A binder at this site on the DUF952 domain-containing protein from Actinomycetota had to satisfy two kinds of chemistry at once. A helix presented a nonpolar face of proline, glycine, alanine and phenylalanine, while the neighbouring loops and strands mixed aromatic rings with charged side chains. The problem was to cover the nonpolar surface without leaving the polar groups short of partners.

The target sequence: MTRLLHITERALWDAAREAGTYEMSTRGKTLGDVGFIHCSLPEQLPGVAAFLYGGYDGPDELVVLDIDSARVTAPVRFEAARPGAEEFPHIYGPLPVDAVVEVSPWGAS

The starting design, a 120-residue nanobody: EVQLAESGGGLVEPGGSLRLSCAASGRTSPDMVMGWGRQAPGKQRELVATIDSRGHTSYVDSVKGRFTISRDNAKNTVYLQMNSLKPEDTAVYYCNAVFYDEDNGLYSSWGQGTQVTVSS

This is the structural model for those sequences.
């Protein structure tokens, strides 16, 4: 059983809920730009959040999407950016909003 | 490829201090975030402190007030000052570097680790 987590801005999640699918990847990049949605295992998320959103002072709230991997329709691959580096889960296609089972604020502590 | 070289581990009594160092070399990035994780036997590695390229830091609650992360950008080196050490801080401490690798997503690399043992 694997929780997949994805940190994003609330406005982007709200837009996805209206559209039915979520199609962003890392901060400022789309699924189309990168080819996959970058995700994290729970133990990986703090480091990813520190990199992507450290010192974030944007107008929007940051949220974490808790994704049930069984509801993801696109292939999920655990991949590293370079050989030998840490692997992260990548979703190779649009994420149906129904695969997101919980949305939580990031930065509560 | 990024190479991370940790040093400074050792054996210390409870209440003692240690200072860890990690030098990064190779294909680094000026915007990389560096940090320290630790792994006790039989447990998953947990990130304990981070510092970004602008000096913004974060810590897990269990080490706040006792550990301080700092960075020397000219040397590409990160430090972890560990004070008031407790037996539960016993772990292998790993240096971490994270940055965006354009078309391949986030790059994350961990060093080989340095043992810290807190024992009476």
């Amino acid at each position: 059983m694997t929780r997949l987590l994805h940190i994003t801005e609330r406005a982007l999640w709200d837009a996805a809920r209206e559209a039915g699918t979520y199609e962003m990847s890392t901060r400022g990049k789309t699924l189309g730009d990168v080819g996959f949605i970058h995700c994290s295992l729970p133990e990986q998320l703090p480091g990813v959040a520190a990199f992507l959103y450290g010192g974030y002072d944007g107008p929007d709230e940051l949220v974490v999407l808790d994704i049930d991997s069984a509801r993801v329709t696109a292939p999920v691959r655990f991949e590293a950016a370079r050989p030998g580096a840490e692997e992260f889960p990548h979703i190779y296609g649009p994420l149906p909003v129904d695969a997101v089972v919980e949305v939580s604020p990031w930065g509560a502590s | 490829e990024v190479q991370l070289a940790e040093s400074g581990g050792g054996l210390v009594e409870p209440g003692g201090s240690l200072r860890l160092s990690c030098a990064a070399s190779g294909r680094t990035s000026p915007d990389m975030v560096m940090g320290w994780g630790r792994q006790a036997p039989g447990k998953q590695r947990e990130l304990v402190a981070t510092i970004d390229s602008r000096g913004h830091t974060s810590y897990v609650d269990s080490v706040k007030g006792r550990f301080t992360i700092s960075r020397d950008n000219a040397k590409n080196t990160v430090y972890l000052q560990m004070n008031s050490l407790k037996p539960e801080d016993t772990a292998v401490y790993y240096c971490n570097a994270v940055f965006y690798d354009e078309d391949n997503g986030l790059y994350s690399s961990w060093g080989q680790g340095t043992q810290v043992t807190v024992s009476s």

Residues are numbered sequentially along each chain, with no antibody numbering scheme. All structures and binding effects here came from a model, and experiments might show something different.

In the starting complex, binder V33, L47, T50 and V98 lay along the target helix carrying P46, A50 and F51. The binder's CDR3 loop reached across to the target stretch from A81 to F88, where binder D101 formed a salt bridge with target R82, and binder S108 and W110 hydrogen-bonded to target E86. Each trial was made on the parent sequence, meaning the best design up to that point, and was compared with it.

Trial 1 combined N104->Q and S108->Y in CDR3, and predicted binding was much weaker. Binder N104 had rested against target A81. Binder S108 had sat against target E86 and F88, with hydrogen bonding to E86 that included a link between the backbones. The model could not place the variant reliably. A tyrosine may have been too large for the serine's space, but the trial did not separate the two mutations.

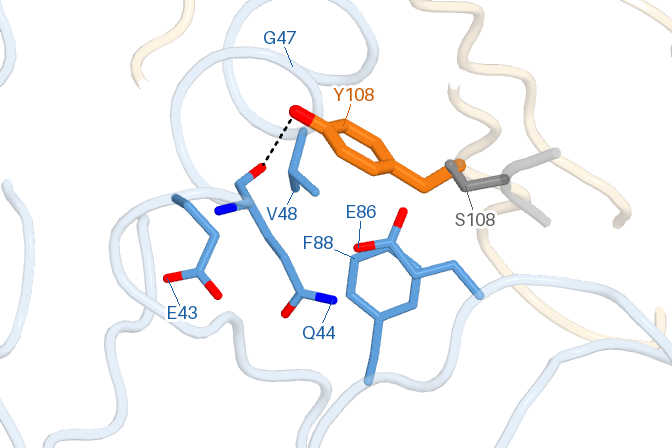
S108->Y, with the old side chain in gray, the new one in orange, and target residues including E86 and F88 in blue. Throughout, dashed lines are the polar contacts of just the one model drawn; the discussion ignores those that don't recur across predictions.

In trial 2, N104->L alone made computed binding go down. The asparagine had touched target A81, whereas the leucine variant had no dependable pose. The two side chains are similar in size, so the loss of the polar amide, or of asparagine's ease in forming turns, may have mattered more than bulk.

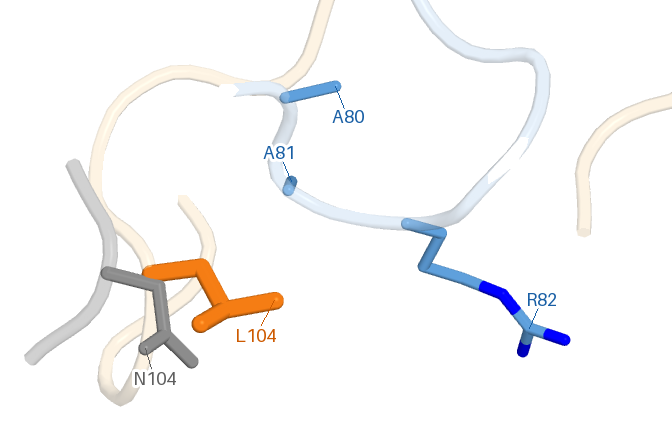
N104->L beside target A80, A81 and R82.

With S108->G in trial 3, the nanobody was less likely to bind, by the model. Its placement was uncertain, so no new contacts could be read. Glycine retains the backbone groups that had paired with target E86, but it has no side chain to set against target E86 and F88, and its flexibility may have loosened this end of CDR3.

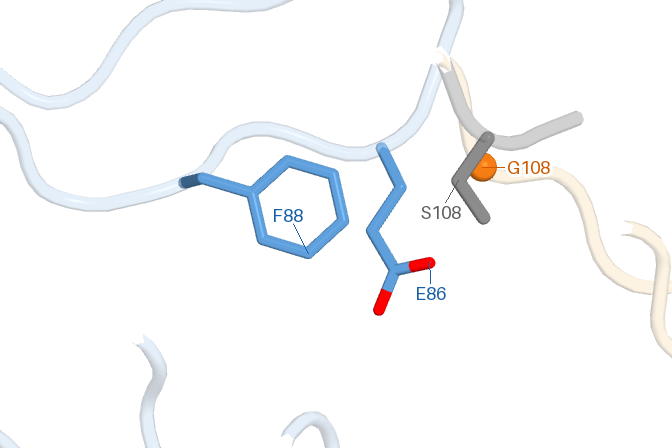
S108->G with target E86 and F88.

Trial 4, N104->V, was predicted to weaken binding. As with leucine, no clear binding arrangement emerged. Although the asparagine's neighbour, target A81, was nonpolar, neither hydrophobic replacement helped, which suggested that binder N104 did more than cover a methyl group.

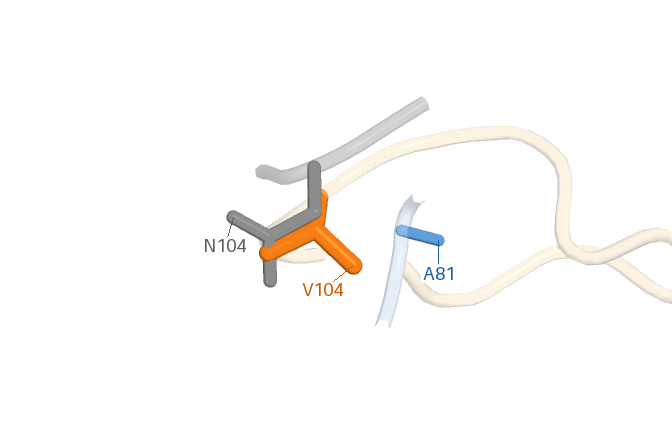
N104->V next to target A81.

The CDR3 mutation F99->V in trial 5 sent computed binding sharply down. The phenylalanine had lain against target R82, and the valine variant could not be positioned with confidence. An aromatic ring offers a broad face to an arginine side chain, and a short, branched valine probably could not stand in for it.

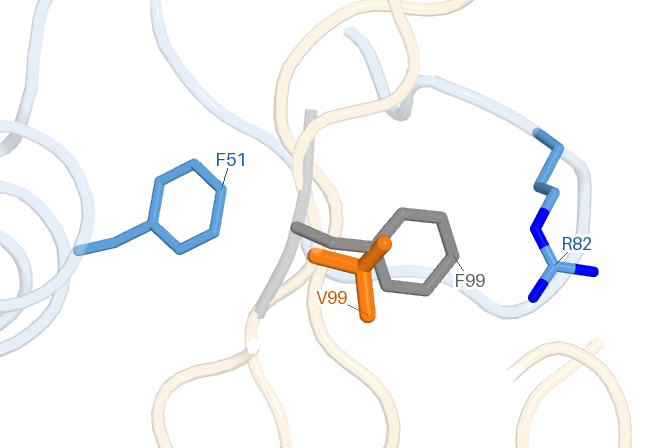
F99->V with target F51 and R82.

Trial 6 introduced D52->N in CDR2, and predicted binding was stronger. Both residues only grazed target G54, so the contacts did not explain the gain. The mutation removed a negative charge while keeping nearly the same shape, which may have lowered the cost of sitting beside an uncharged part of the target. This variant replaced the starting design as the parent sequence.

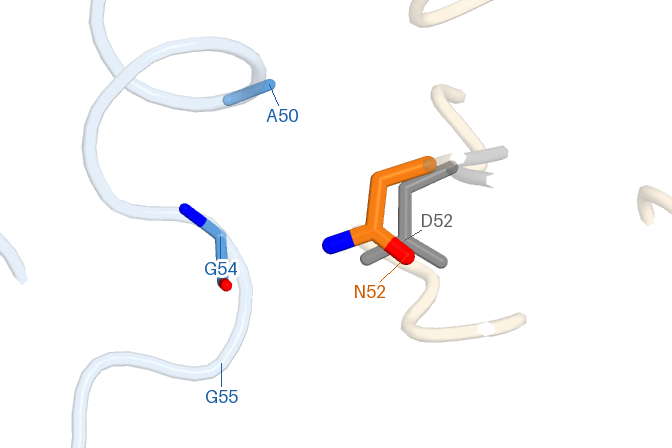
D52->N near target A50, G54 and G55.

L106->R, in CDR3, left the design of trial 7 far less likely to bind, by the model. The leucine had nestled among target H38, V48 and F51, and the arginine variant found no reliable pose. A long, charged side chain was probably a poor match for this largely nonpolar hollow, where it would have had to give up water.

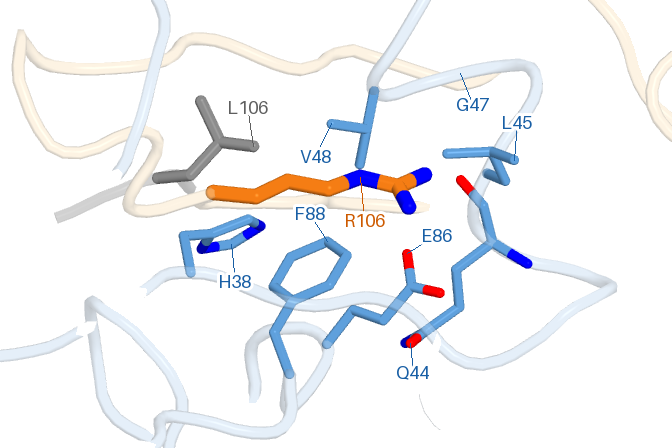
L106->R laid onto the earlier design's pose, among target residues including H38, V48, E86 and F88.

Trial 8 paired N52->D with S58->T in CDR2, and computed binding went down. The restored aspartate made no consistent contact, where the asparagine had brushed target G54. Binder T58 came just within reach of target A50, whereas the serine had had no regular partner. Undoing the mutation of trial 6 could account for the decline, leaving the effect of S58->T unknown. The parent sequence kept N52 and S58.

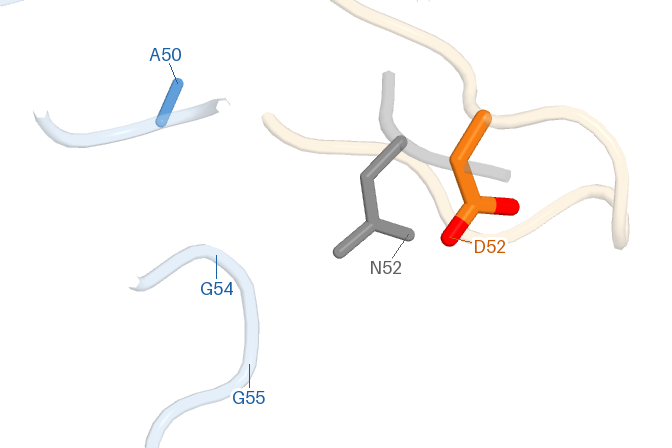
N52->D near target A50, G54 and G55.

In trial 9, the CDR3 mutation V98->N was predicted to weaken binding greatly. The asparagine still lay against target F51, as the valine had. Elsewhere, binder L106 gained contact with target F88, and binder R27 stopped resting on target R82. The likely cost was a polar amide pressed against a hydrophobic ring: the contact survived, but its chemistry no longer matched.

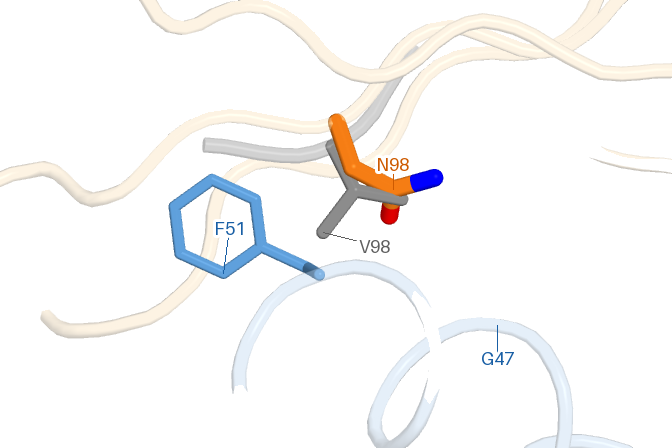
V98->N with target G47 and F51.

Trial 10 made the mutation Y100->S in CDR3, and computed binding went up. In the parent sequence, the tyrosine had touched target K29 and F51, and the serine kept only the contact with F51. Binder D101 settled against target A81 as binder Y107 left it. The large ring was evidently dispensable, and a smaller residue may have let the loop seat more comfortably. S100 joined N52 in the parent sequence.

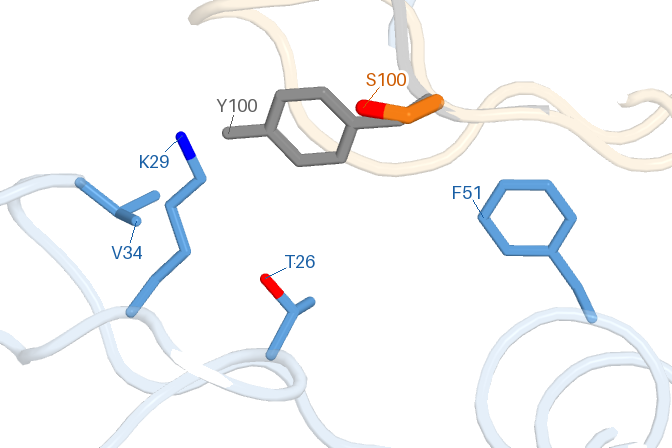
Y100->S with target T26, K29, V34 and F51.

Predicted binding was weaker after S100->L in trial 11. Leucine also met target F51, but contacts were lost between binder D31 and target F51, binder H56 and target G54, and binder D101 and target A81. Since serine outperformed both tyrosine and leucine, the position seemed to favor a small or compact polar residue, perhaps because bulk there displaced other parts of the binder.

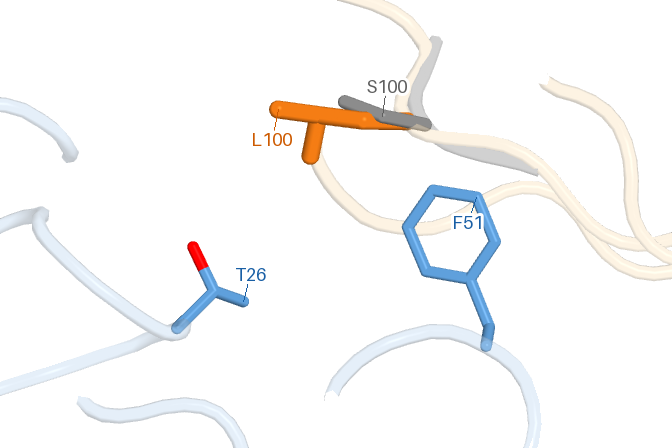
S100->L beside target T26 and F51.

Trial 12 tested L106->P, and computed binding fell steeply. The proline kept the leucine's contacts with target H38 and V48, added target T26 and L52, and made a backbone hydrogen bond to H38, but it no longer reached target F51. Binder V98 and Y107 also picked up target G47 and A81, respectively. Against those gains, binder D31 came off target F51, binder F99 came off target R82, and binder R27 lost its backbone hydrogen bond to R82. Proline's constrained backbone may have reshaped CDR3, trading valuable contacts for less useful ones.

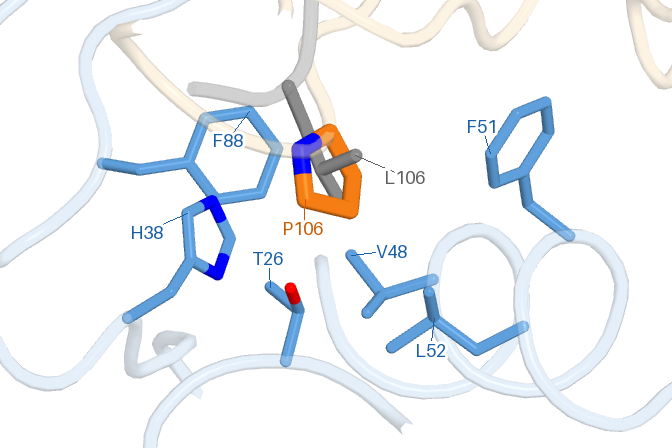
L106->P among target T26, H38, V48, F51, L52 and F88.

By the model, F99->S in trial 13 made the nanobody less likely to bind. The contact between the ring and target R82 disappeared, and the serine merely skimmed target F51. Both a small polar residue and the earlier nonpolar valine had fallen short, which pointed to the size or aromatic face of phenylalanine as the useful feature.

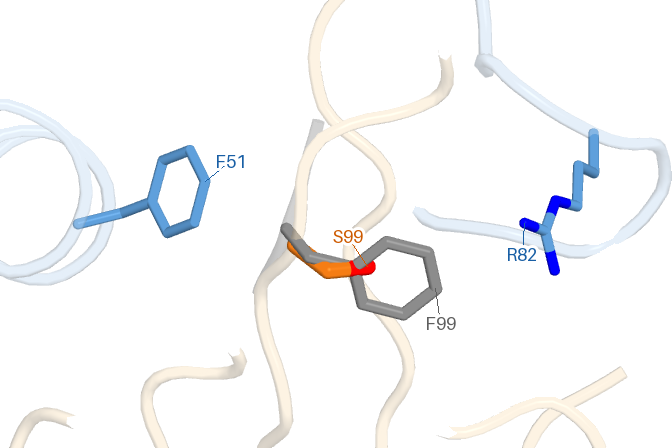
F99->S with target F51 and R82.

Trial 14 changed CDR1 with R27->V and D31->T, and predicted binding was much weaker. Binder R27 had lain against target R82 and formed a backbone hydrogen bond to it, despite their like charges, while binder D31 had rested on target F51. Each replacement kept only a glancing contact. Binder F99 and D101 also lost their packing against target R82, and binder H56 left target G54. Any relief from charge repulsion was apparently outweighed, although neither mutation could be singled out as the cause.

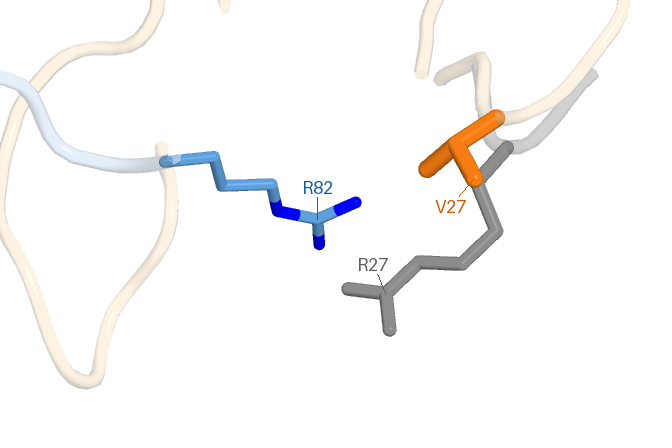
R27->V next to target R82.

S108->K, in trial 15, was predicted to weaken binding severely. No trustworthy pose replaced the serine's hydrogen-bonded fit against target E86 and F88. A lysine near a glutamate might have formed a salt bridge, but the close approach of the backbones probably left too little room. Together with the glycine result, and consistent with the double mutant containing tyrosine, this suggested a need for a small side chain able to hydrogen-bond.

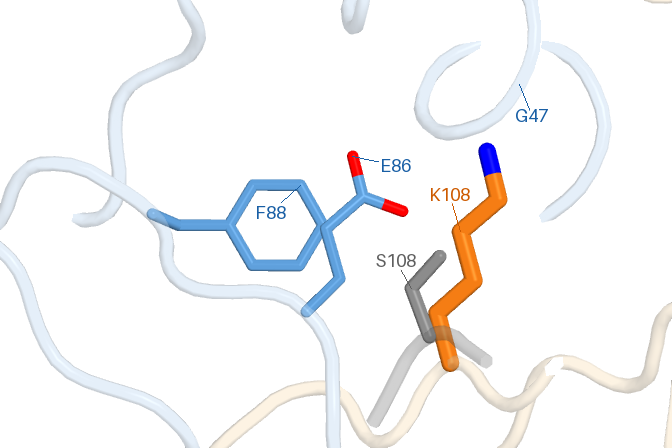
S108->K with target G47, E86 and F88.

In trial 16, N96->P at the base of CDR3 made the design far less likely to bind, by the model. The asparagine had no persistent contact with the target, and the variant could not be placed reliably, so the effect was presumably indirect. Proline lacks a backbone amide hydrogen and may have disrupted the strand leading into the loop.

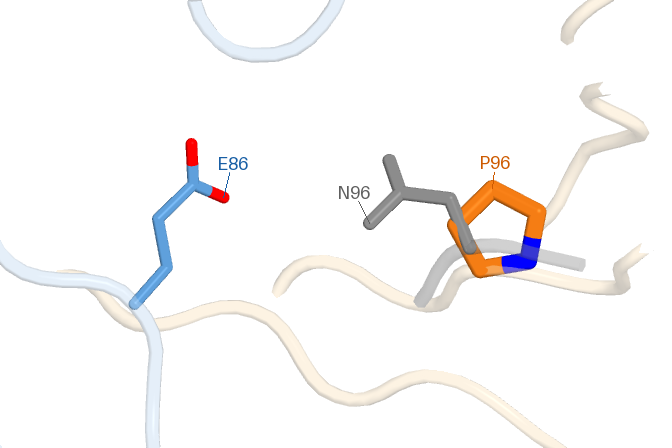
N96->P shown with target E86.

Computed binding went down with the CDR3 mutation Y107->S in trial 17. The tyrosine had covered target R82 and A85, whereas the serine only brushed those residues and target A81. Target R82 also lost the backbone hydrogen bond from binder R27 and its packing with binder D101. The ring may therefore have helped hold that arginine where other binder residues could engage it.

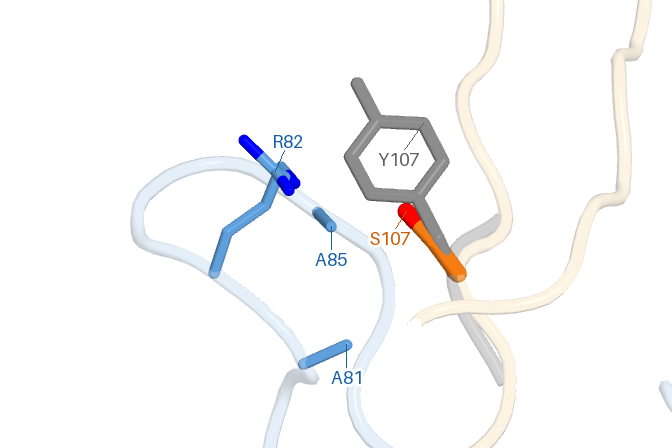
Y107->S beside target A81, R82 and A85.

Trial 18 combined G105->F and L106->I in CDR3, and predicted binding was stronger. The glycine had scarcely reached target F36 and A81, but the phenylalanine lay against target F36, E79, A81 and H90. The isoleucine kept the leucine's contacts with target H38 and F51 and exchanged target V48 for T26 and F88. Binder V98 gained target G47, binder F99 gained target F51, and binder N104 shifted from target A81 to V34, while binder R54 lost a hydrogen bond to the backbone of target G54. Covering an unused, partly aromatic patch while keeping the adjacent hollow filled was a plausible explanation, though neither mutation was tested alone. Both were kept.

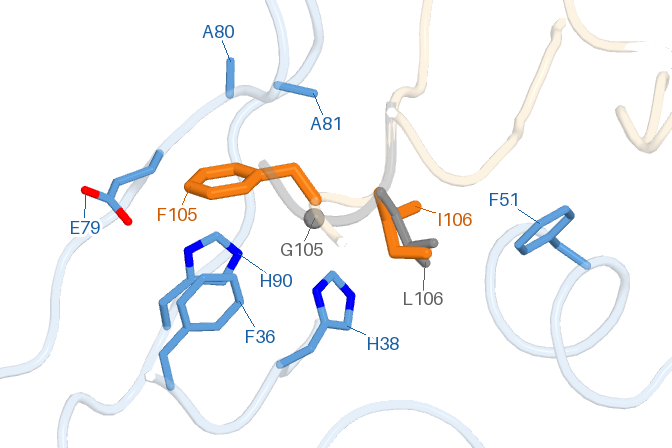
G105->F and L106->I among target residues including F36, H38, F51, E79, A81 and H90.

The best design overall carried D52->N, Y100->S, G105->F and L106->I. Its predicted binding was much stronger than that of the starting design, and its interface was modelled with confidence.

The final sequence: EVQLAESGGGLVEPGGSLRLSCAASGRTSPDMVMGWGRQAPGKQRELVATINSRGHTSYVDSVKGRFTISRDNAKNTVYLQMNSLKPEDTAVYYCNAVFSDEDNFIYSSWGQGTQVTVSS

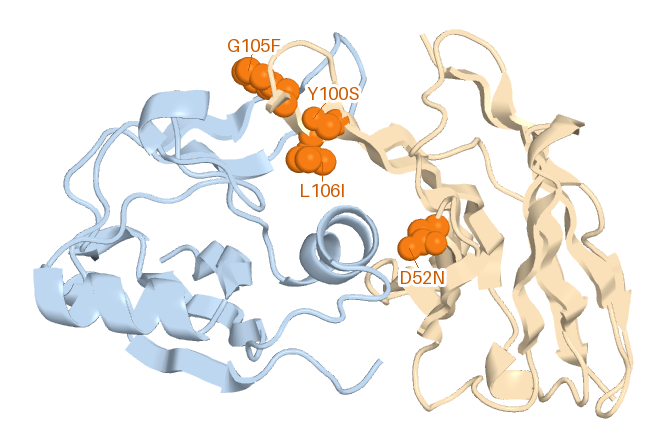
The whole final complex, with the target in pale blue, the binder in pale orange, and the side chains that differ from the start as orange spheres.

The predictions favored a binder that surrounded target F51 and R82 while holding on to target E86, mostly through CDR3. Around target F51, they favored nonpolar, branched side chains at binder positions 98 and 106, with a small serine at 100. Around target R82, they favored the aromatic rings of binder F99 and Y107 and the original CDR1 pair, R27 and D31. Binder D101 and E1 formed salt bridges to that arginine in the final complex, though neither was varied. At target E86, serine was preferred at binder position 108 over every alternative tried.

The predictions also favored phenylalanine at binder position 105, facing target F36 and H90, in combination with isoleucine at 106. A neutral asparagine suited binder position 52, and asparagine was also preferred at 104, where it ended up hydrogen-bonded to target K29. The changes to avoid in the binder, by the model, were a polar amide at 98, arginine at 106, proline at 96 or 106, bulk at 100, aliphatic residues at 104, loss of the rings at 99 and 107, and either enlarging or removing the side chain at 108.